# Mutating a minibinder against a bacterial DUF4440 domain-containing protein

The target is a bacterial DUF4440 domain-containing protein.

Target sequence: MLPENKVPAHLDEAVCRVLYHRLLDRWNERDGRGMADLFADDGSVVGFDGSQLDGRAAIEAEMLRIFQHHTPAAFVGIVREVRQLTDDVELLRAVAGMVPPGANDINPAVNAIQSLIAVRRDGEWKLALFQNTPAQFHGRPELVESLTADLRSELKTLQRIDDE

Starting binder sequence: MIEELLKELKKLFPGSIVYSFSEVLKIDPDLLKHVTPVAEAEGYYLFYNKKGIIILVSKEDYEKNKSLFKVRFN

A model of the two together, with the target as the first chain:
């Protein structure tokens, strides 16, 4: 059996989890169109620097611009919670870290707390919001250490799977 | 029973390819080499793989075939 505490217990959580993993996969593959396609027409992104992108077209344009000019750091994410708010709305909370290009480890300075809202419209689930917020932990260095340890453990797992 | 669950999954993920375990074995077992469990229901695991495919696997089939799977838990 898979570890019970590592497997989501309910099918209704699957949609938001799949969308989140796709979002990170598209970023890590530098697939800007593929990222934008996950969003509703009126979906939004709030970036790590507080910049806001409103609408699928603005999201696509900015992702393509970013990936055209450089190789960004790769995400490592951990889903913390999924809540079905209504039959048509799901909330996901995650934490993430990034591995800079050419590095083999998490950079704690860019750890993030992430929120994601998915909505069902016309039978199709799309992202209404992705917010990627700095995990500041003001005055709480033990929380930075704890989050970084979790992300490094996940990174080791991903590296082992990819090497085999 | 699995047929009903597969129909429900195809409605839940209308833009996605959804396979059973037996279909994956026929098509390409390497689709199991980076999977994330995203739900469990009715004696099954639901996996998402890196190619965007949704895979439904009974818990019994998972236990009997663990060596075919490389599981990411997050």
């Amino acid at each position: 059996m898979l570890p019970e505490n590592k497997v989501p217990a309910h099918l209704d959580e699957a949609v938001c989890r799949v969308l989140y993993h796709r979002l990170l996969d598209r970023w890590n593959e530098r697939d800007g169109r593929g990222m934008a396609d996950l969003f509703a027409d009126d979906g939004s992104v709030v970036g790590f620097d507080g910049s806001q992108l409103d609408g699928r077209a603005a999201i696509e344009a900015e992702m393509l611009r970013i990936f055209q000019h450089h190789t960004p750091a790769a995400f490592v994410g951990i889903v913390r919670e999924v809540r079905q708010l209504t039959d048509d709305v799901e909330l996901l909370r995650a934490v993430a870290g990034m591995v800079p290009p050419g590095a083999n480890d998490i950079n704690p300075a860019v750890n993030a707390i992430q929120s994601l809202i998915a909505v069902r419209r016309d039978g199709e689930w799309k992202l209404a919001l992705f917010q990627n917020t700095p995990a500041q932990f003001h005055g709480r260095p033990e929380l930075v250490e704890s989050l970084t340890a979790d992300l490094r453990s996940e990174l080791k797992t991903l590296q082992r799977i990819d090497d085999e | 029973m699995i047929e009903e669950l597969l129909k429900e999954l195809k409605k839940l993920f209308p833009g996605s390819i959804v396979y059973s375990f037996s279909e994956v074995l026929k098509i390409d077992p390497d689709l199991l080499k980076h999977v994330t469990p995203v739900a469990e229901a009715e004696g099954y695991y639901l996996f998402y793989n890196k190619k965007g495919i949704i895979i439904l696997v009974s818990k019994e089939d998972y236990e009997k075939n663990k060596s075919l799977f490389k599981v990411r838990f997050n």

All structures and binding effects described here are model predictions, and experiments might show something different.

## Y48N

Replacing the binder's Y48 with asparagine makes predicted binding much weaker than in the starting design. From its place on the third strand, the tyrosine lies against V18, H21 and R22 of a target helix and hydrogen bonds to D25. With asparagine, the complex has no reliable modelled arrangement. The shorter side chain probably can neither cover that surface nor reach the aspartate.

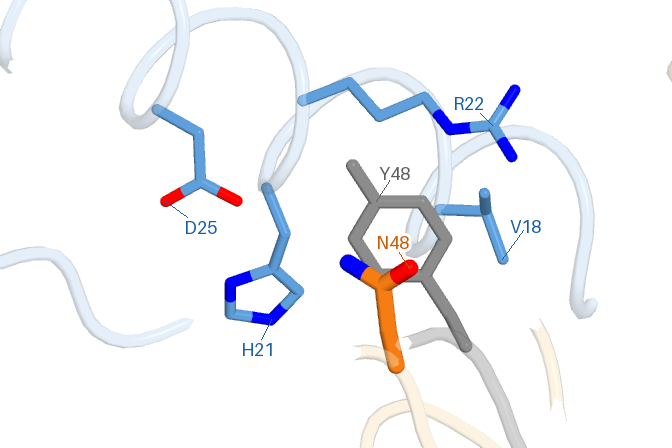
Y48N is shown with the old side chain in gray, the new one in orange, and target residues V18, H21, R22 and D25 in blue. Each close-up shows one of several predicted models, with close polar atoms joined by dashes; the discussion ignores those that don't recur across predictions.

## Y45A/V71E

This pair comes out behind the starting design in the prediction. Binder Y45 rests on target L2 and V7 and hydrogen bonds to the L2 backbone, while binder V71 also touches L2. A45 has no lasting contact, and E71 meets target I161 instead. The binder shifts, losing its backbone hydrogen bond from E40 to target P8 and some packing on target L2 and L11. Both mutations remove nonpolar cover from L2, so either could be responsible.

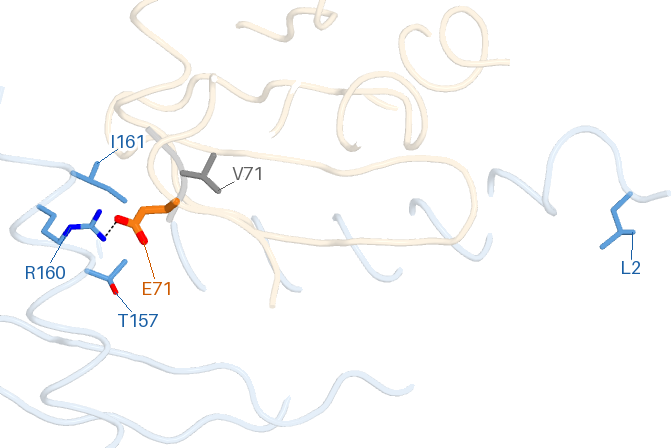
V71E is shown with target residues L2, T157, R160 and I161.

## L46M

L46M is predicted to destabilize the complex greatly. The leucine, on the binder's third strand, only grazes target L11 and A14. Methionine settles against A14, but the binder moves: its V38 leaves A14, its P37 leaves target L2, and its H34 no longer hydrogen bonds to target D162. The longer side chain may gain its contact by displacing its neighbors.

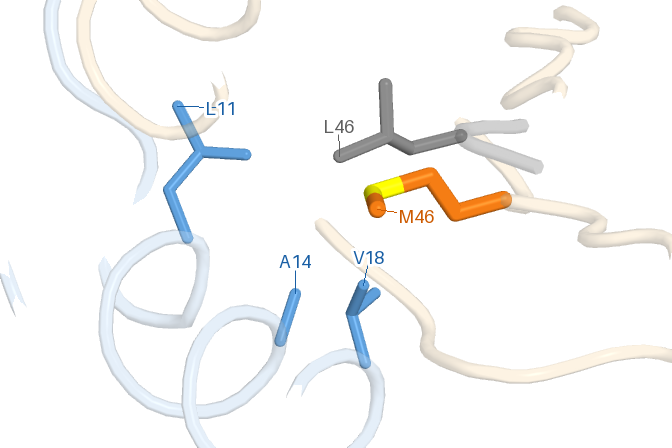
L46M is shown with target residues L11, A14 and V18.

## I53P

With I53P, predicted binding is stronger than in the starting design, and this becomes the best design so far. Neither residue at this position on the binder's fourth strand makes a sustained contact with the target, so contacts do not explain the gain. Proline restricts the backbone and might help position the nearby binder residues G52 and I54, which do meet the target.

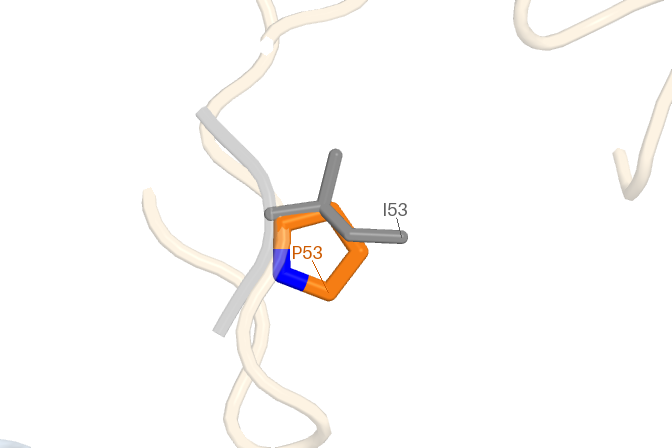
I53P is shown with no target residue near enough to draw.

## I17P/E42K

These two loop mutations leave the prediction about level with the I53P design, and they are not kept. Neither position engages the target consistently, before or after. Binder K50 picks up a contact with target D25, with no evident benefit.

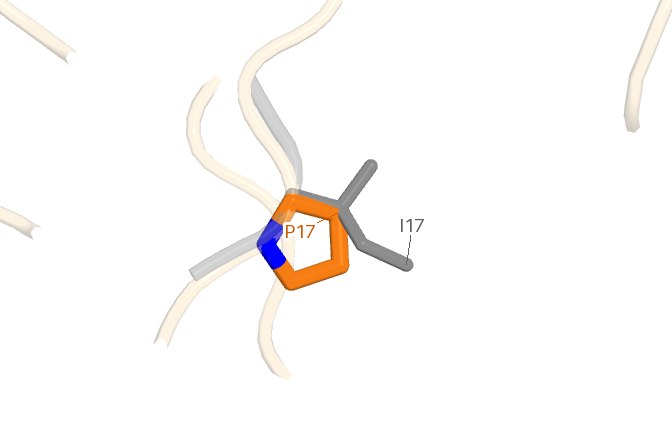
I17P is shown with no target residue within drawing range.

## I54Y/K70A

Predicted binding is far weaker for I54Y/K70A than for the best design so far. Binder I54 sits against target V18, whereas the bulkier tyrosine only brushes V18 and R22. On the binder's last strand, K70 forms a salt bridge with target E164 and a hydrogen bond to the I161 backbone; alanine keeps only packing against I161.

The hydrogen bond from binder S16 to target R22 also disappears. New salt bridges, from binder K50 to target E29 and from binder R72 to target D25, fail to compensate. The loss cannot be assigned to either mutation alone.

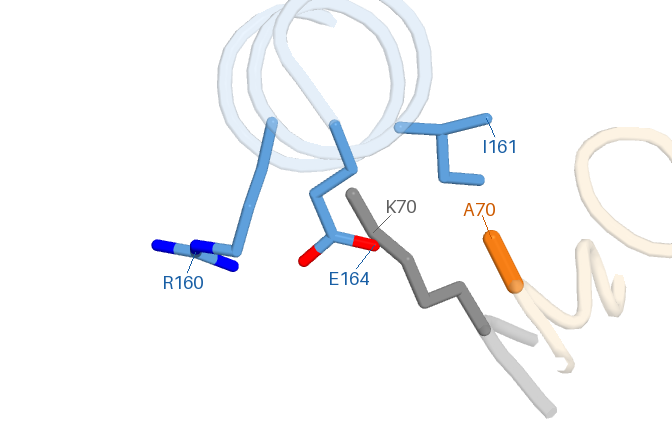
K70A is shown with target residues R160, I161 and E164.

## N74T

Changing the binder's last residue to threonine is expected to hurt. N74 hydrogen bonds to target H21 and lies against I78. T74 touches H21 and E154 but makes no such bond, and binder P37 loses contact with target V7. The amide of asparagine seems better suited to this partly polar site than a shorter, branched side chain.

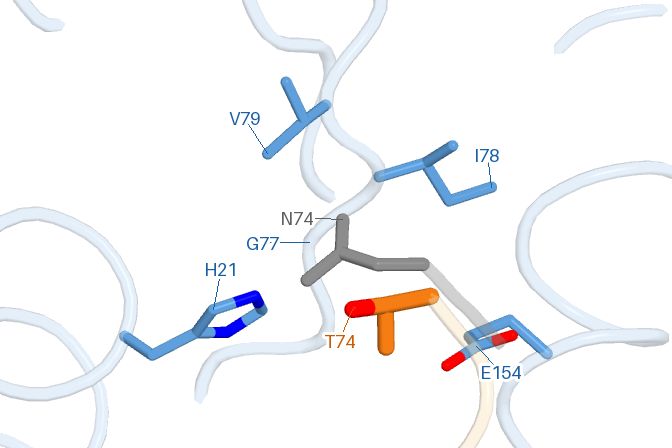
N74T is shown with target residues H21, G77, I78, V79 and E154.

## G15N/S20T

G15N/S20T comes out ahead in the prediction, and both mutations join I53P in the best design so far. In the loop after the binder's first helix, G15 has no regular partner, while N15 hydrogen bonds to target E124. Position 20, on the first strand, makes no lasting target contact as serine or threonine. Binder E40 also gains packing against target V7. The new hydrogen bond is a plausible contributor, but so is threonine's preference for strands, and the pair does not separate them.

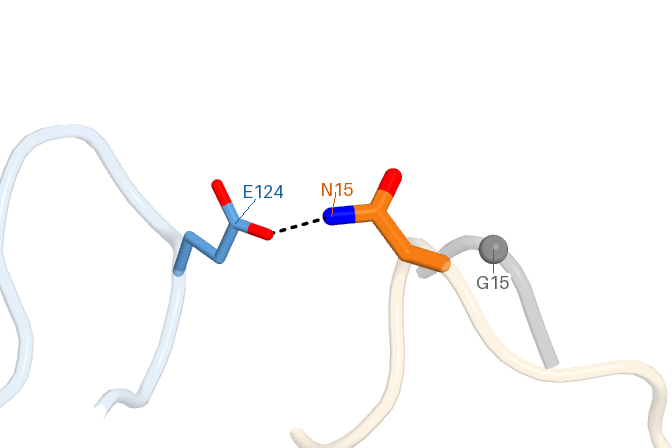
G15N is shown with target residue E124.

## V38I

V38I is expected to hurt binding, and valine stays. On the binder's second strand, both side chains contact target A14, R17 and V18. The unchanged partners offer no direct explanation, though the space against this helix may be too tight for an extra carbon.

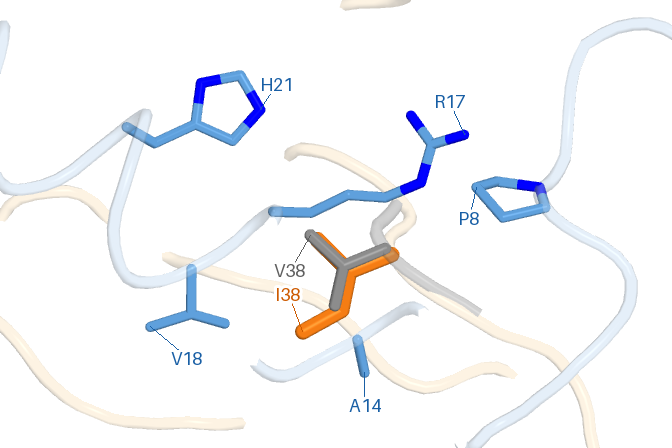
V38I is shown with target residues P8, A14, R17, V18 and H21.

## Y48F

Phenylalanine at binder position 48 falls far behind the best design so far in the prediction. The ring still lies against target V18, H21 and R22, but without the hydroxyl it cannot hydrogen bond to D25. Together with Y48N, this suggests that the site needs a ring and a polar tip, with the ring holding the hydroxyl within reach of the aspartate.

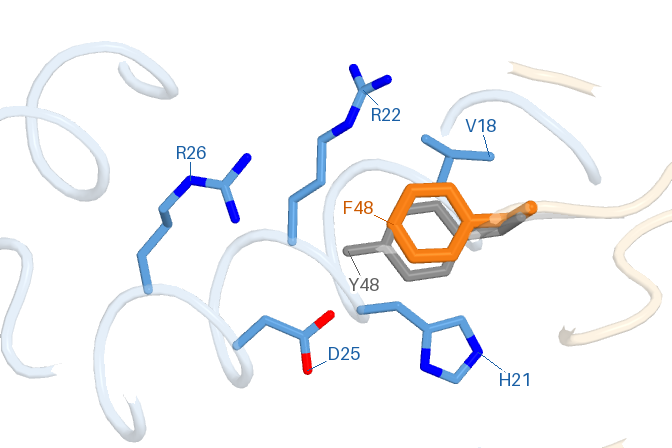
Y48F is shown with target residues V18, H21, R22, D25 and R26.

## K11L

Predicted binding is essentially unchanged by K11L, so lysine is retained. Both residues, in the binder's first helix, make only glancing contact with target G123. A nonpolar side chain presumably finds little to bury here.

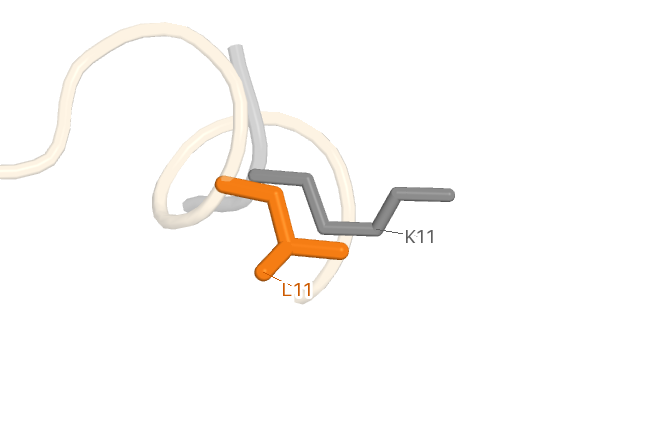
K11L is shown with no target residue close enough to include.

## E40S

E40S makes no appreciable difference to the prediction and is not carried forward. Serine gives up the glutamate's packing on target V7 but preserves the hydrogen bond between the binder's second strand and target P8. That bond joins backbone to backbone, which may be why the smaller side chain is tolerated.

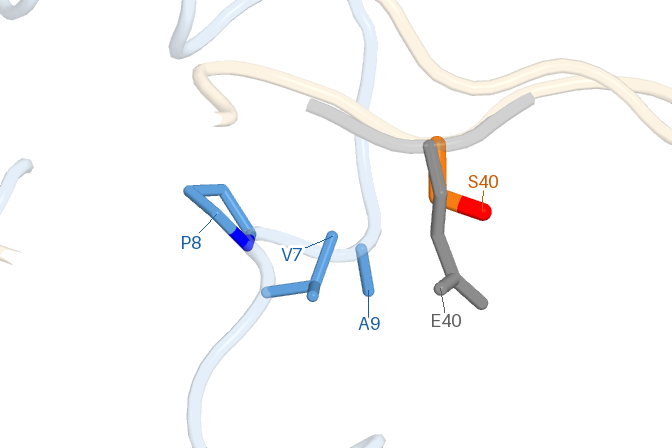
E40S is shown with target residues V7, P8 and A9.

## L12Y

L12Y is predicted to destabilize the complex relative to the best design so far. Leucine projects from the binder's first helix onto target L11 and V15. Tyrosine keeps both contacts and adds target D12, but forms no hydrogen bond there. Its polar tip may be poorly accommodated on this largely nonpolar patch.

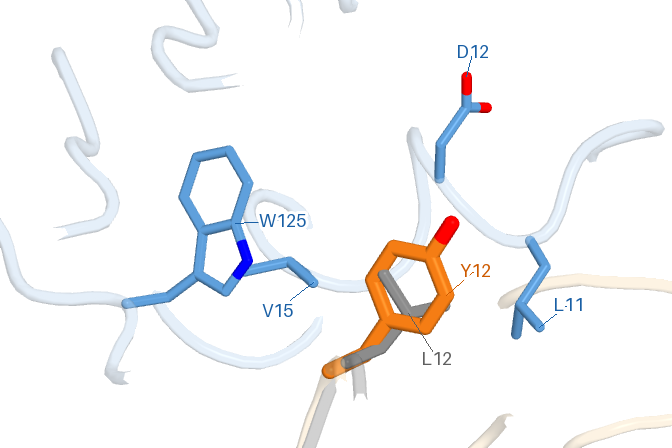
L12Y is shown with target residues L11, D12, V15 and W125.

## L12W

Tryptophan at the same position is predicted to stabilize the complex, and L12W is added to the best design so far. W12 keeps the leucine's contacts with target L11 and V15 and extends to W125. Its backbone also hydrogen bonds to the backbones of target G123 and W125.

The surrounding contacts rearrange. Binder L5 replaces L9 against target L11, binder K11 closes on G123, and binder F13 trades target A14 for L19. The bond from binder N15 to target E124 is lost. The broad indole ring probably seats the end of the helix where backbone pairing becomes possible, which tyrosine does not achieve.

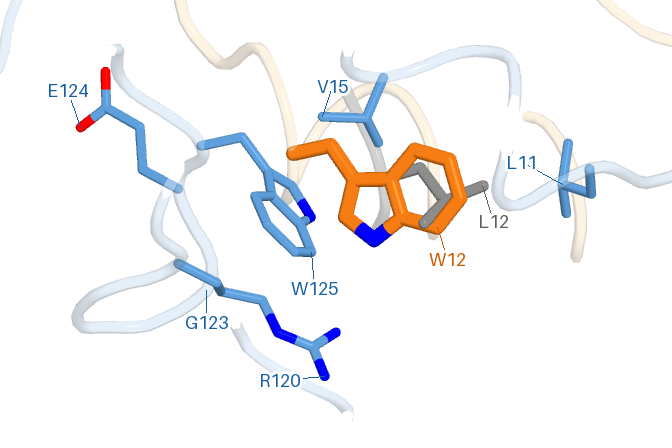
L12W is shown with target residues L11, V15, R120, G123, E124 and W125.

## S16H

With S16H, predicted binding is much weaker than in the best design so far. The binder's loop serine hydrogen bonds to target R22. Histidine does so too, and adds packing on V18 and R22, while binder Y48 gains contacts with the same two residues. However, binder W12 loses its backbone bond to target G123, and binder A41 and L46 come away from target L11. The larger residue may pry apart the neighboring interface.

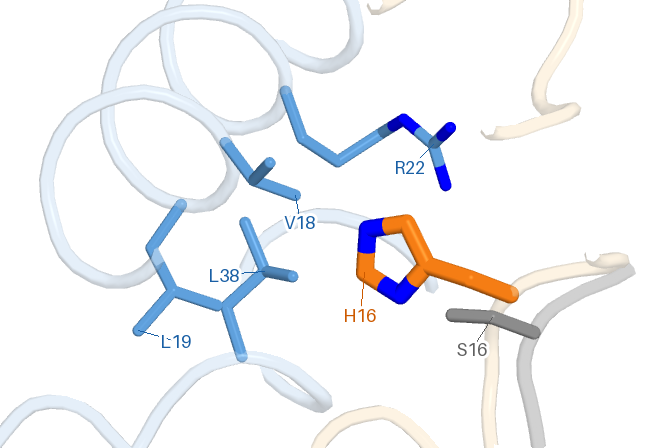
S16H is shown with target residues V18, L19, R22 and L38.

## V38I revisited

Made now alongside W12, V38I comes out far behind in the prediction. Isoleucine again touches the same target residues as valine: A14, R17 and V18. Binder W12 gains contact with target D12 but loses its bond to G123, binder K11 also leaves G123, and binder H34 loses its bond to target D162. These scattered changes are consistent with a tight site where added bulk disturbs the fit elsewhere.

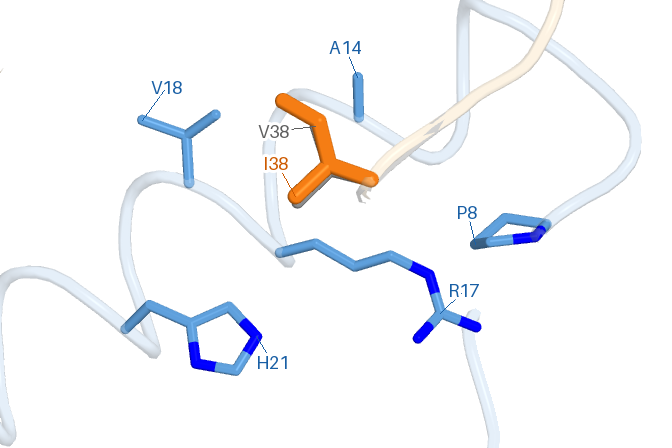
The repeated V38I mutation is shown with target residues P8, A14, R17, V18 and H21.

## W12H

W12H is expected to hurt binding severely. Histidine still touches target L11 and V15, but the packing on W125 and the backbone bonds to G123 and W125 are gone. Nearby contacts largely return to their pattern with leucine, including the bond from binder N15 to target E124. A small, polar aromatic ring appears unable to stand in for the indole.

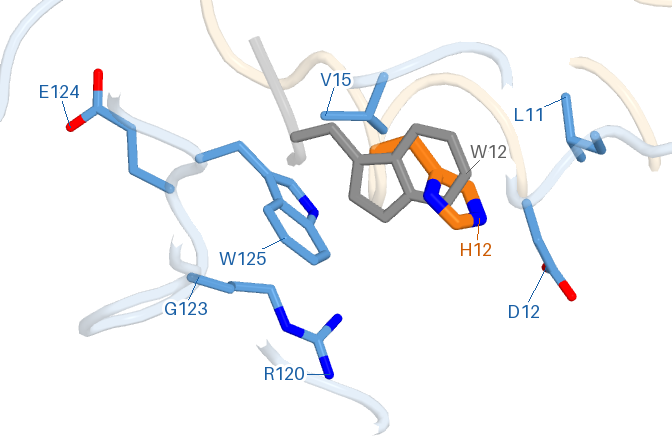
W12H is shown with target residues L11, D12, V15, R120, G123, E124 and W125.

## W12I

Predicted binding is weaker with isoleucine than with tryptophan, so W12 stays. I12 covers target L11 and V15 but misses W125 and the backbone pairing, and binder L5, K11 and F13 lose the contacts they gained with tryptophan. Nonpolar character alone seems insufficient: of the residues tried here, only tryptophan spans the patch from L11 to W125.

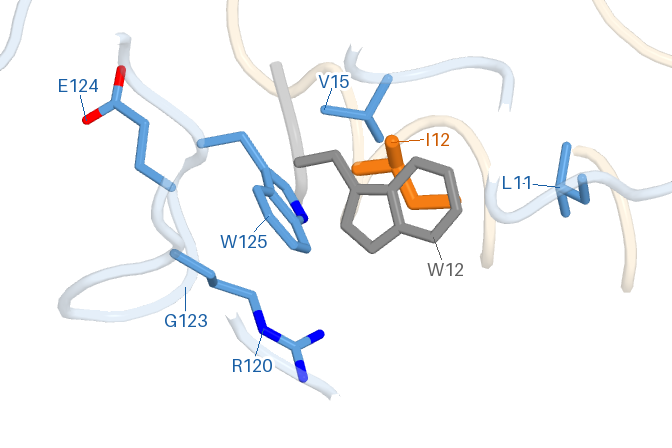
W12I is shown with target residues L11, V15, R120, G123, E124 and W125.

## The final design

The best design overall carries L12W/G15N/S20T/I53P. It comes out far ahead of the starting design in the prediction, and its interface is modelled with confidence.

Final binder sequence: MIEELLKELKKWFPNSIVYTFSEVLKIDPDLLKHVTPVAEAEGYYLFYNKKGPIILVSKEDYEKNKSLFKVRFN

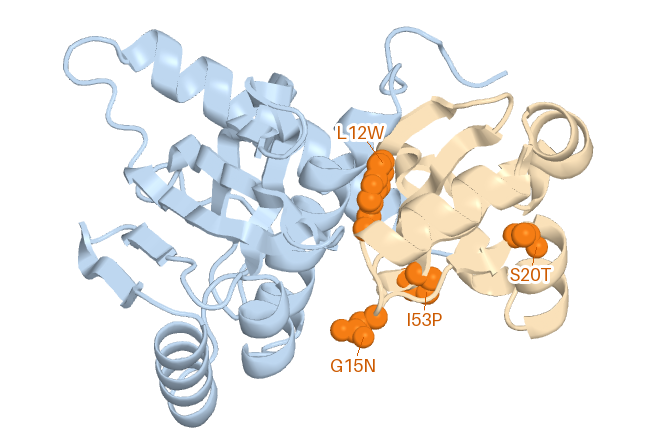
The final complex is shown with the target in pale blue, the binder in pale orange, and the side chains that differ from the start as orange spheres.

## What this target wants from a binder

The predictions favor a binder that fits closely along the target helix from L11 to D25. At one end, they favor tryptophan at binder position 12, covering target L11, V15 and W125 while its backbone pairs with G123 and W125. At the other, they favor tyrosine at binder position 48, with its ring against target H21 and R22 and its hydroxyl bonded to D25. Between these, valine at binder position 38, leucine at 46 and serine at 16 are preferred to the larger or longer residues tried.

Beyond the helix, binder Y45 and V71 help cover target L2, I54 rests on target V18, and K70 meets the target's C-terminal end, although these positions were tested only in pairs. Asparagine is favored over threonine at binder position 74, where it hydrogen bonds near target H21 and I78. Binder P53 is favored without a direct contact, and N15 and T20 are favored as a pair. Positions 11 and 40, and 17 and 42 together, tolerate the changes tried.

The predictions argue against removing the hydroxyl or ring of Y48, replacing W12 with a smaller residue, or crowding the helix face. An added contact is a poor guide by itself, since several mutations gain one locally while the interface loses others farther away.